The target is the peroxide stress protein YaaA from Terrisporobacter, possibly a single domain of it: MKITYFIDIDFKVHIDGKLKTIVTWSKMTRGQMIKYIIKNRIDNPEELKNFSFNGYKFDHTLSLDKKYVFIKQD

The starting binder is a nanobody, numbered sequentially rather than by an antibody scheme: QVQLQESGGGLVQAGDSLRLSCTTSGSTSSIATMGWFRQAPGEEREFGASIIWDEILRYADSVKGRFTISRDNAKNTVYLQMNSLKAEDTAVYYCAASPRFSLRLPEDAKYWGQGTQVTVSS

Predicted complex (target, then binder):
């Protein structure tokens, strides 16, 4: 369990009916999210809900105020 | 709400290194950016460094290359490693936190620590 005094960001994908993390895909997508923040001068973390990359999109059902979950839609 | 507690200040000689720590506690769920400001006697508080997550780092030109900000999320702690200290670095160092990704001006900070004195003698 991560200790969160900061919004926690997870990138998940369904594999064999279970929700899992693929480490290399998560690292790549997190890198793209960082570029998104810098390039667009994002100031408000709520704007991260609009981020998408390579099928990953914000999931309103799994996400909480402190935890943003992105699910790969493929 | 959020409490910030600095530690690691002290008296050192020019050329020495110090590592400051800032531990966060309380209702920290909305904090997006942590950083360090400093205030020399008779001066206004000035930006030193900031960190978003553990990956987006920003520094004031006066400290770039000498200071390094880092973060240990498991310990709820942000560090400022200060190398090659100069007399000009003498100041009270304040930890700061913001719910936004910008933390460059004192008014951007929502939370402040009490400050820790760093004194660099020549």

All structures and binding effects described here are inferred by computation, not observed in experiments.

## Design 1: positions 34 and 53

What happens when the nanobody takes M34->V in CDR1 and W53->L in CDR2?

Prediction: Affinity increases, and this becomes the working design. W53 spread across target F6, I9, M33, I34 and I37, whereas the smaller L53 rests against I9. Position 34 trades target Y5 for F6. Binder G26 and S30 gain hydrogen bonds to target Y5 and D65, while S29 and R71 lose contacts. Smaller hydrophobic side chains may let the loops settle differently, though neither mutation can be credited alone.

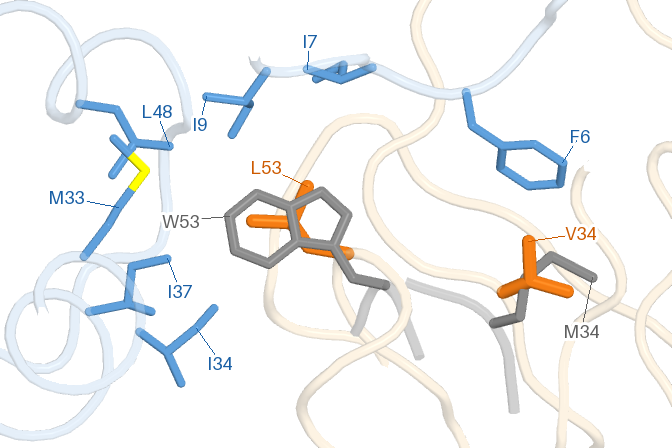
W53->L and M34->V, with old side chains gray, new ones orange and target residues, including F6, I9, I34 and I37, blue. These views use one predicted model apiece and draw its polar contacts as dashes; the text goes by what most predictions agree on, which may be fewer bonds.

## Design 2: positions 53 and 100

How does the working design respond to L53->R together with R100->G in CDR3?

Prediction: Binding is greatly reduced, and no reliable complex emerges. L53 lay against target I9, and R100 formed a salt bridge with target D43. Arginine brings a charge to a hydrophobic spot, while glycine removes the bridging side chain. Either could be responsible.

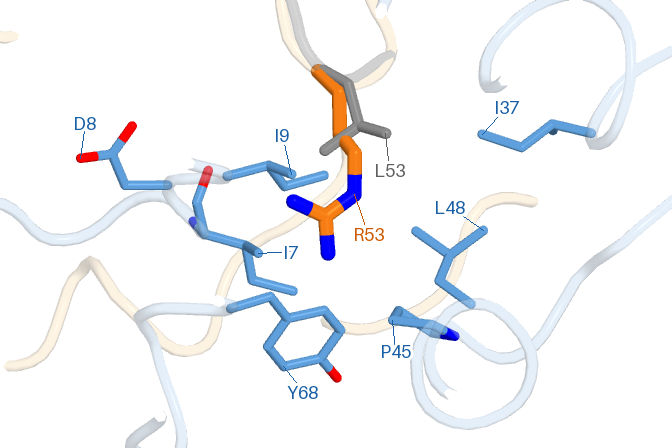
L53->R overlaid on the earlier design's pose, near target I7, D8, I9 and I37.

## Design 3: positions 29 and 53

What follows from pairing S29->G in CDR1 with L53->N?

Prediction: Affinity decreases. N53 exchanges leucine's contact with target I9 for a hydrogen bond to the I7 backbone. G29 bonds to target K66 and binder E55 gains a salt bridge with target R30, but binder I31 loses its backbone bond with I7, and S30 its bond with D65. The new polar contacts apparently do not repay the losses.

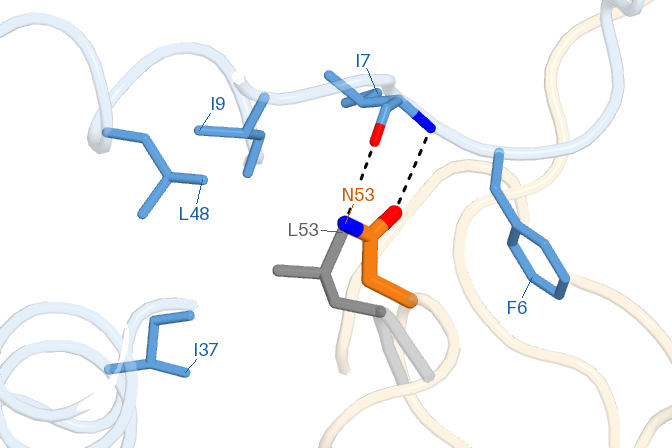
L53->N beside target F6, I7, I9 and I37.

## Design 4: position 53

What does L53->V do by itself?

Prediction: It is expected to reduce affinity sharply, leaving no trustworthy binding arrangement. Valine is hydrophobic too, but it is shorter and branches closer to the backbone. It may fail to reach target I9 as leucine does, which suggests that shape matters here as well as hydrophobicity.

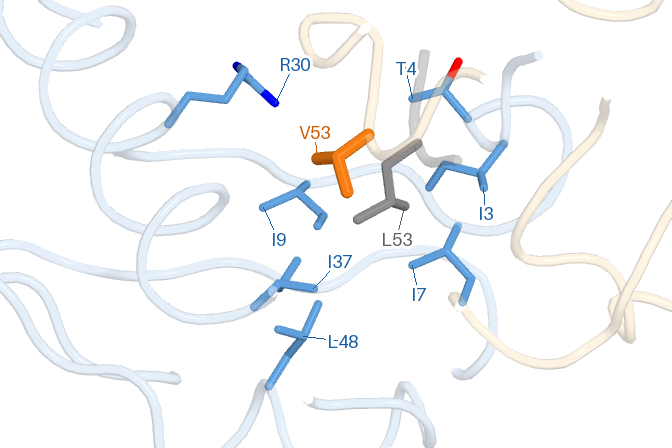
L53->V with target I7, I9, I37 and L48.

## Design 5: positions 26 and 101

What is the effect of G26->K in CDR1 combined with F101->L in CDR3?

Prediction: Binding is essentially unchanged, so the working design stays as it is. L101 keeps phenylalanine's contacts with target I37, I42, D43, P45 and L48, including the backbone hydrogen bond to D43. An aromatic ring therefore seems dispensable in this setting. K26 gives up glycine's backbone bond to target Y5, and binder I56 leaves target I38, at little net cost.

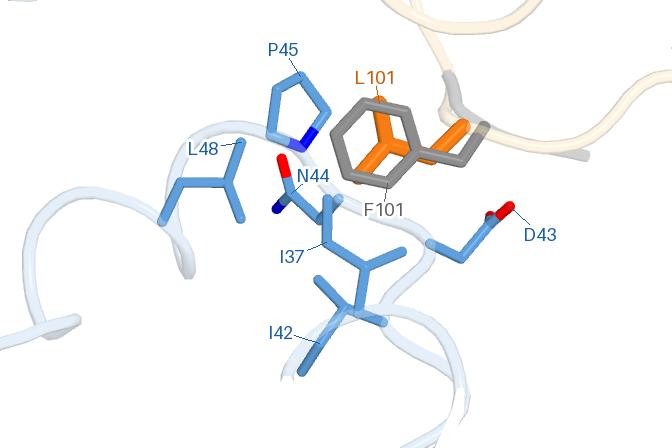
F101->L among target I37, I42, D43, P45 and L48.

## Design 6: positions 101 and 102

And if F101->L is accompanied by S102->D?

Prediction: Affinity falls steeply, and the nanobody cannot be placed with confidence. S102 hydrogen-bonded to target D43 through both backbone and side chain. Aspartate would put a negative charge next to that carboxylate. Since L101 was tolerated in design 5, repulsion from D102 is the likelier cause.

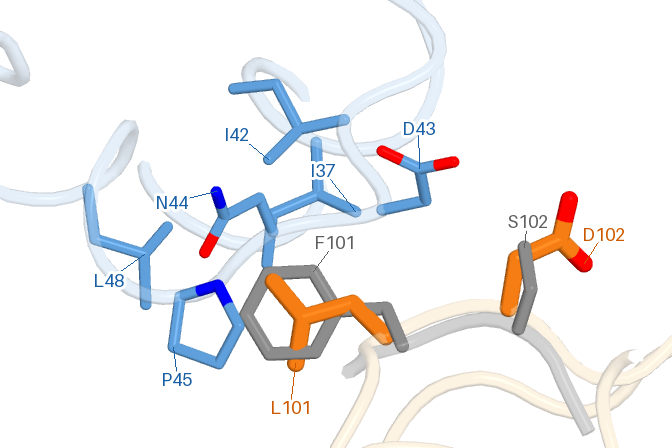
F101->L and S102->D near target I42, D43, N44 and P45.

## Design 7: positions 28 and 102

What comes of exchanging serine and threonine, with T28->S in CDR1 and S102->T in CDR3?

Prediction: Binding is improved, and both mutations join the working design. T28 leaned against target K66, whereas S28 hydrogen-bonds to K66 and the target's T4 backbone. T102 retains a hydroxyl and the bonds to target D43. Binder L53 also reaches target I7 and E55 pairs with target R30, although S30 and I56 lose contacts. The new bonds at position 28 are a plausible source of the gain, but that mutation is not tested alone.

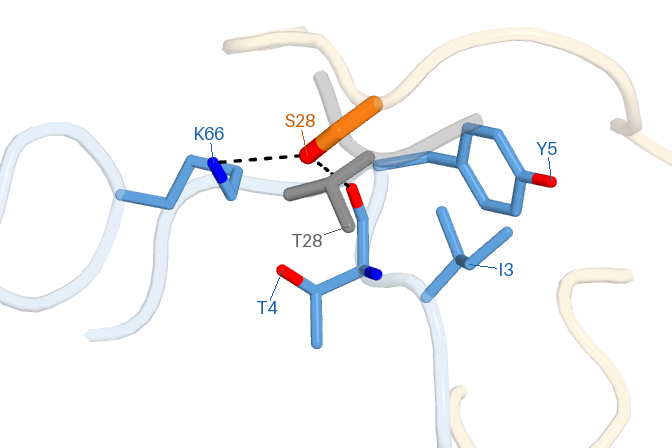
T28->S beside target I3, T4, Y5 and K66.

## Design 8: position 27

Does a long, charged side chain in CDR1, S27->R, make a difference?

Prediction: Affinity stays about the same, and the mutation is not kept. Serine and arginine both merely graze target Y5. The position seems to lie at the rim of the interface, where the added charge finds no partner.

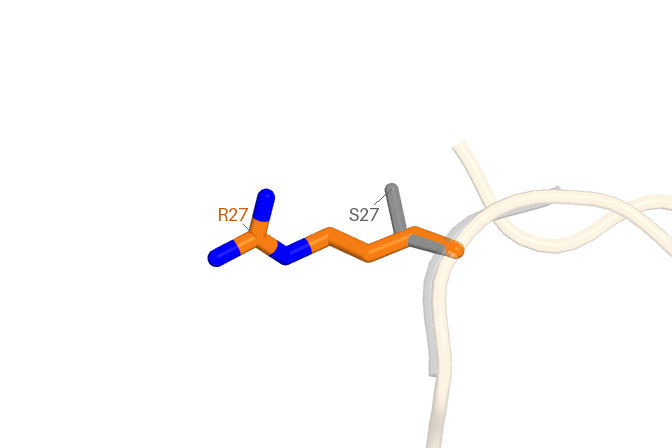
S27->R, with no target residue near enough to be drawn.

## Design 9: positions 29 and 101

How does S29->W fare alongside F101->L?

Prediction: The pair is expected to reduce affinity. In the working design, S29 hydrogen-bonds to the backbone of target T4 and Y5. W29 loses those bonds and only brushes target Y5 and K66. L101 keeps most of its contacts but no longer reaches target L48, while binder V78 picks up target F6. Tryptophan may be too bulky for this close approach, although the leucine could contribute.

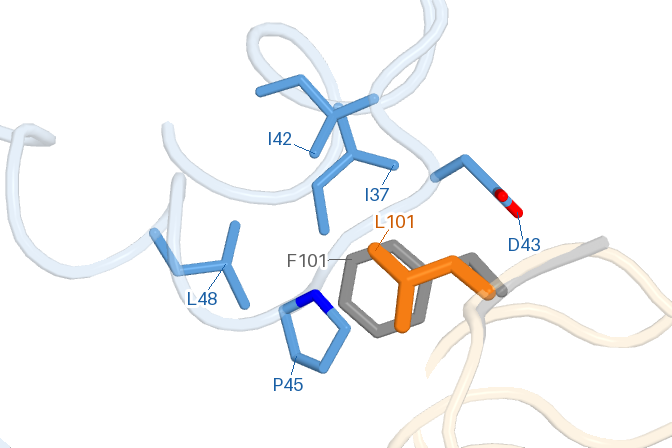
F101->L with target I37, I42, D43, P45 and L48.

## Design 10: position 99

What happens with P99->L in CDR3?

Prediction: Affinity increases, and L99 is carried into the working design. Both residues make only glancing contact with target P45, so direct contacts do not explain the gain. Removing proline's backbone constraint may let the loop adjust. Elsewhere, binder I56 regains target I38, I31 loses side-chain contact with target Y5, and S28 lies against target K66 instead of hydrogen-bonding to it.

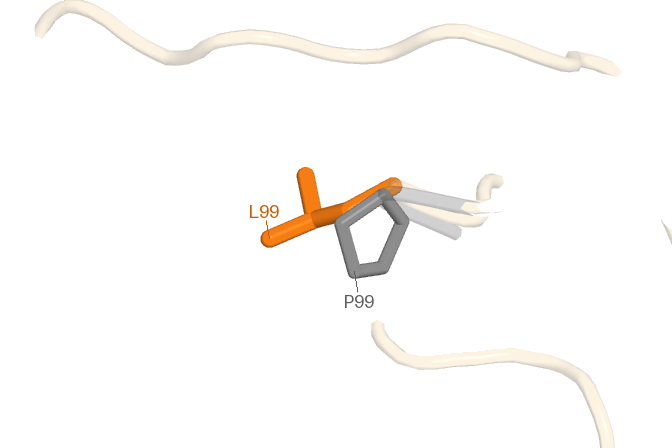
P99->L, with no target residue within drawing distance.

## Design 11: positions 56 and 101

What results from a smaller residue in CDR2, I56->V, and a larger one in CDR3, F101->W?

Prediction: Binding is strongly reduced. I56 touched target I34 and I38, but V56 reaches only I34. W101 meets the same target residues as phenylalanine, yet binder S29 loses its bonds to target T4 and Y5, and binder D54 comes close to the like-charged target D8. The larger ring may shift the whole nanobody, though its effect cannot be separated from that of the valine.

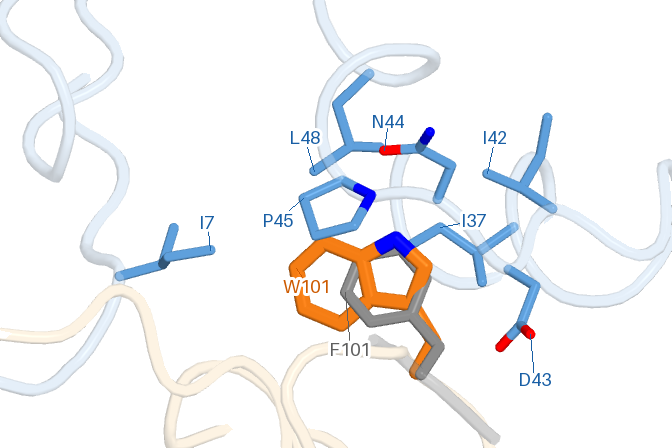
F101->W among target I37, I42, D43, P45 and L48.

## Design 12: positions 31 and 100

What if two side chains are shortened, by I31->V in CDR1 and R100->S in CDR3?

Prediction: Affinity drops substantially. V31 preserves the backbone bonds with target Y5 and I7 and the contact with F6. S100 hydrogen-bonds to target D43 but lacks arginine's salt bridge and its reach to N44. Binder S29 also loses its bond to Y5. The contacts point toward position 100, without clearing the valine.

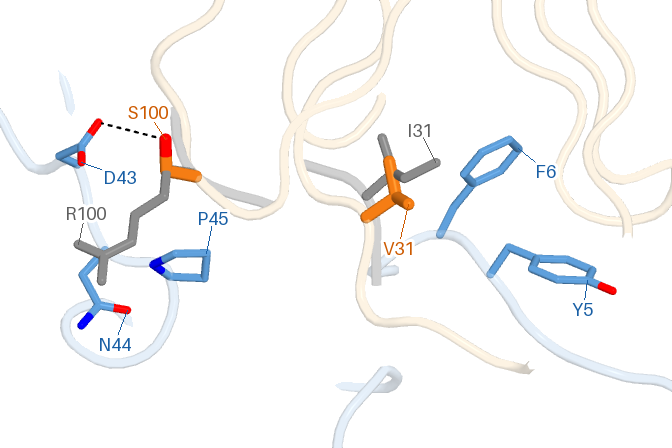
I31->V and R100->S with target Y5, F6, D43 and N44.

## Design 13: positions 32 and 53

How do the polar replacements A32->S in CDR1 and L53->D affect the design?

Prediction: Binding is much reduced, with no dependable model of the complex. A32 had only marginal contact with the target, while L53 sat against target I7 and I9. Burying a carboxylate among isoleucines would be costly, so D53 is the stronger suspect, consistent with the earlier results at this position.

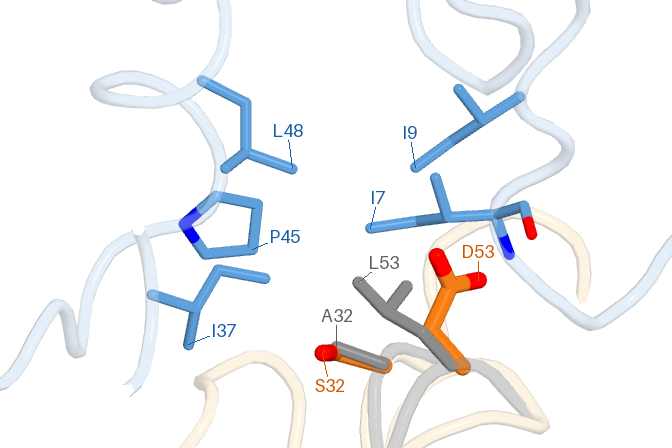
L53->D and A32->S overlaid on the earlier design's pose, near target I7, I9, I37 and P45.

## Design 14: positions 100 and 101

What do neighboring tyrosines, R100->Y and F101->Y, do in CDR3?

Prediction: They are expected to reduce affinity severely, and no convincing complex is found. Y100 cannot form arginine's salt bridge with target D43. Y101 adds a hydroxyl to a ring that sat among target I37, I42, P45 and L48, where it may lack a hydrogen-bond partner. Either or both could account for the result.

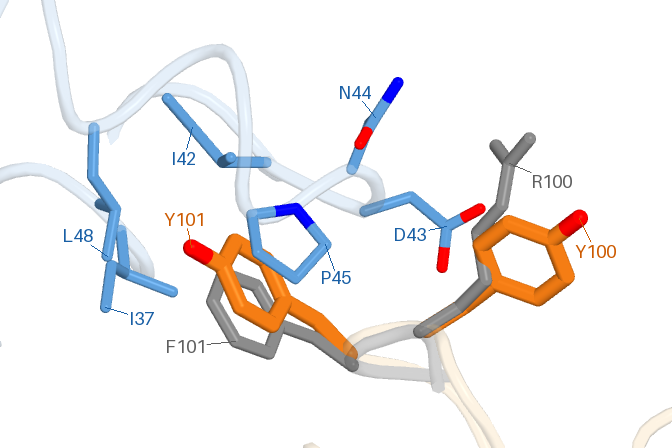
F101->Y and R100->Y overlaid on the earlier design's pose, near target I37, D43, N44 and L48.

## Design 15: position 100

What is the outcome of R100->K alone?

Prediction: Binding is about unchanged, and the working design retains arginine. K100 still touches target D43, although the salt bridge and the contact with N44 disappear. That particular bridge thus seems unnecessary, perhaps because a nearby positive charge still attracts the aspartate.

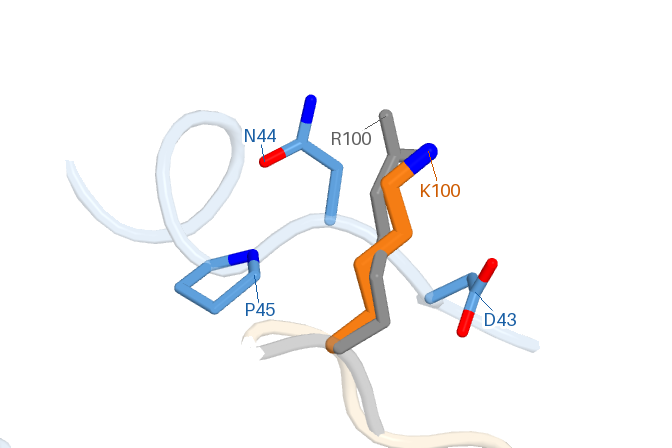
R100->K beside target D43, N44 and P45.

## Design 16: position 100

And what about the uncharged R100->Q?

Prediction: Affinity decreases. Like lysine, glutamine touches target D43 without a salt bridge or contact with N44, and binder S28 returns to hydrogen-bonding with target K66. Because lysine holds level with the same contact at D43, the comparison suggests that positive charge is what position 100 contributes.

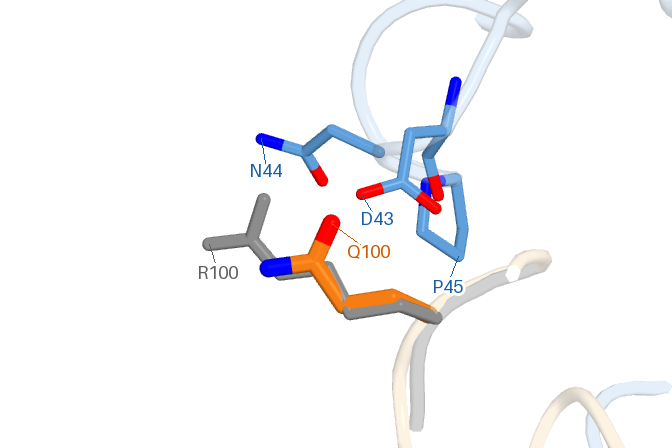
R100->Q beside target D43, N44 and P45.

## Design 17: positions 26 and 99

What happens when G26->I is combined with L99->M?

Prediction: Binding is reduced, and neither mutation is kept. M99, like leucine, scarcely meets target P45. I26 loses the backbone bond to target Y5, a loss tolerated in design 5, but here binder S28 and S29 also lose their bonds to target T4. New contacts from binder T24, S27 and S30 apparently do not compensate. The branched isoleucine may reshape CDR1, although methionine's share is unknown.

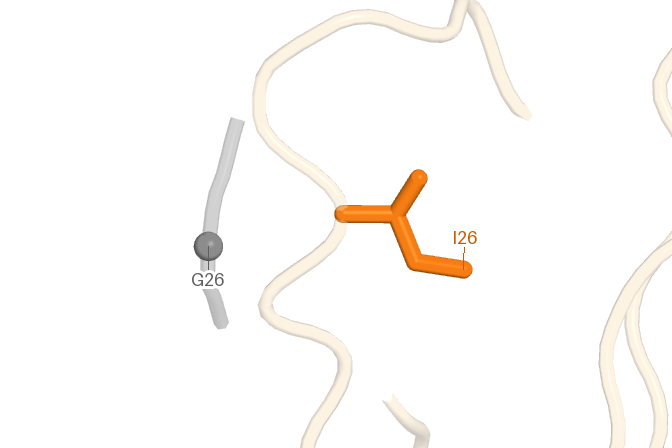
G26->I with the old binder overlaid on the new pose and no target residue near enough to be drawn.

## What the target wants from a binder

The best overall is design 10, carrying T28->S, M34->V, W53->L, P99->L and S102->T. Its interface is modelled with confidence, and its predicted binding is greatly improved over the start.

Its sequence is: QVQLQESGGGLVQAGDSLRLSCTTSGSSSSIATVGWFRQAPGEEREFGASIILDEILRYADSVKGRFTISRDNAKNTVYLQMNSLKAEDTAVYYCAASLRFTLRLPEDAKYWGQGTQVTVSS

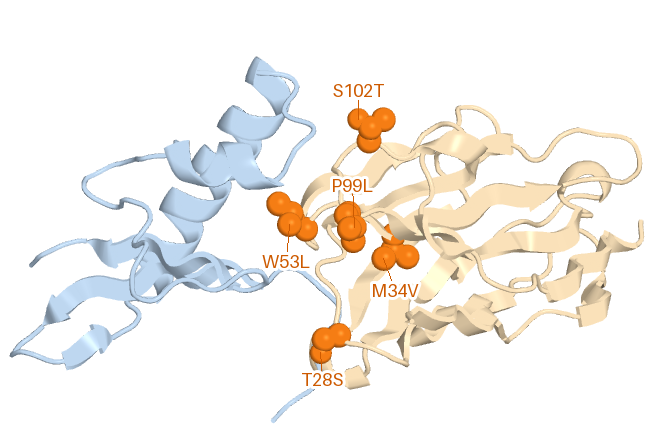
The final complex, with the target pale blue, the binder pale orange and side chains that differ from the start as orange spheres.

The predictions favor a CDR1 that lies close along the target's T4 to I7 stretch. Binder G26, S28, S29 and I31 hydrogen-bond there, largely through backbone atoms, with support from framework T24, R71 and N76. Small residues appear to suit positions 28 and 29, while position 27 tolerates arginine.

In CDR2, the predictions favor leucine at 53, against target I7 and I9, and isoleucine at 56, reaching target I34 and I38. In CDR3, they favor a positive charge at 100 and a small hydroxyl side chain at 102, both facing target D43. Between these, position 101 suits phenylalanine, or in some settings leucine, against target I37, I42, P45 and L48. Leucine is preferred to proline at 99 despite minimal contact.

The clearest changes to avoid are valine at 53 and glutamine at 100, each predicted to reduce affinity by itself. Evidence from paired mutations also argues, less firmly, against polar or charged residues at 53, other uncharged residues at 100, aspartate at 102, tryptophan at 29, isoleucine at 26, and tryptophan or tyrosine at 101.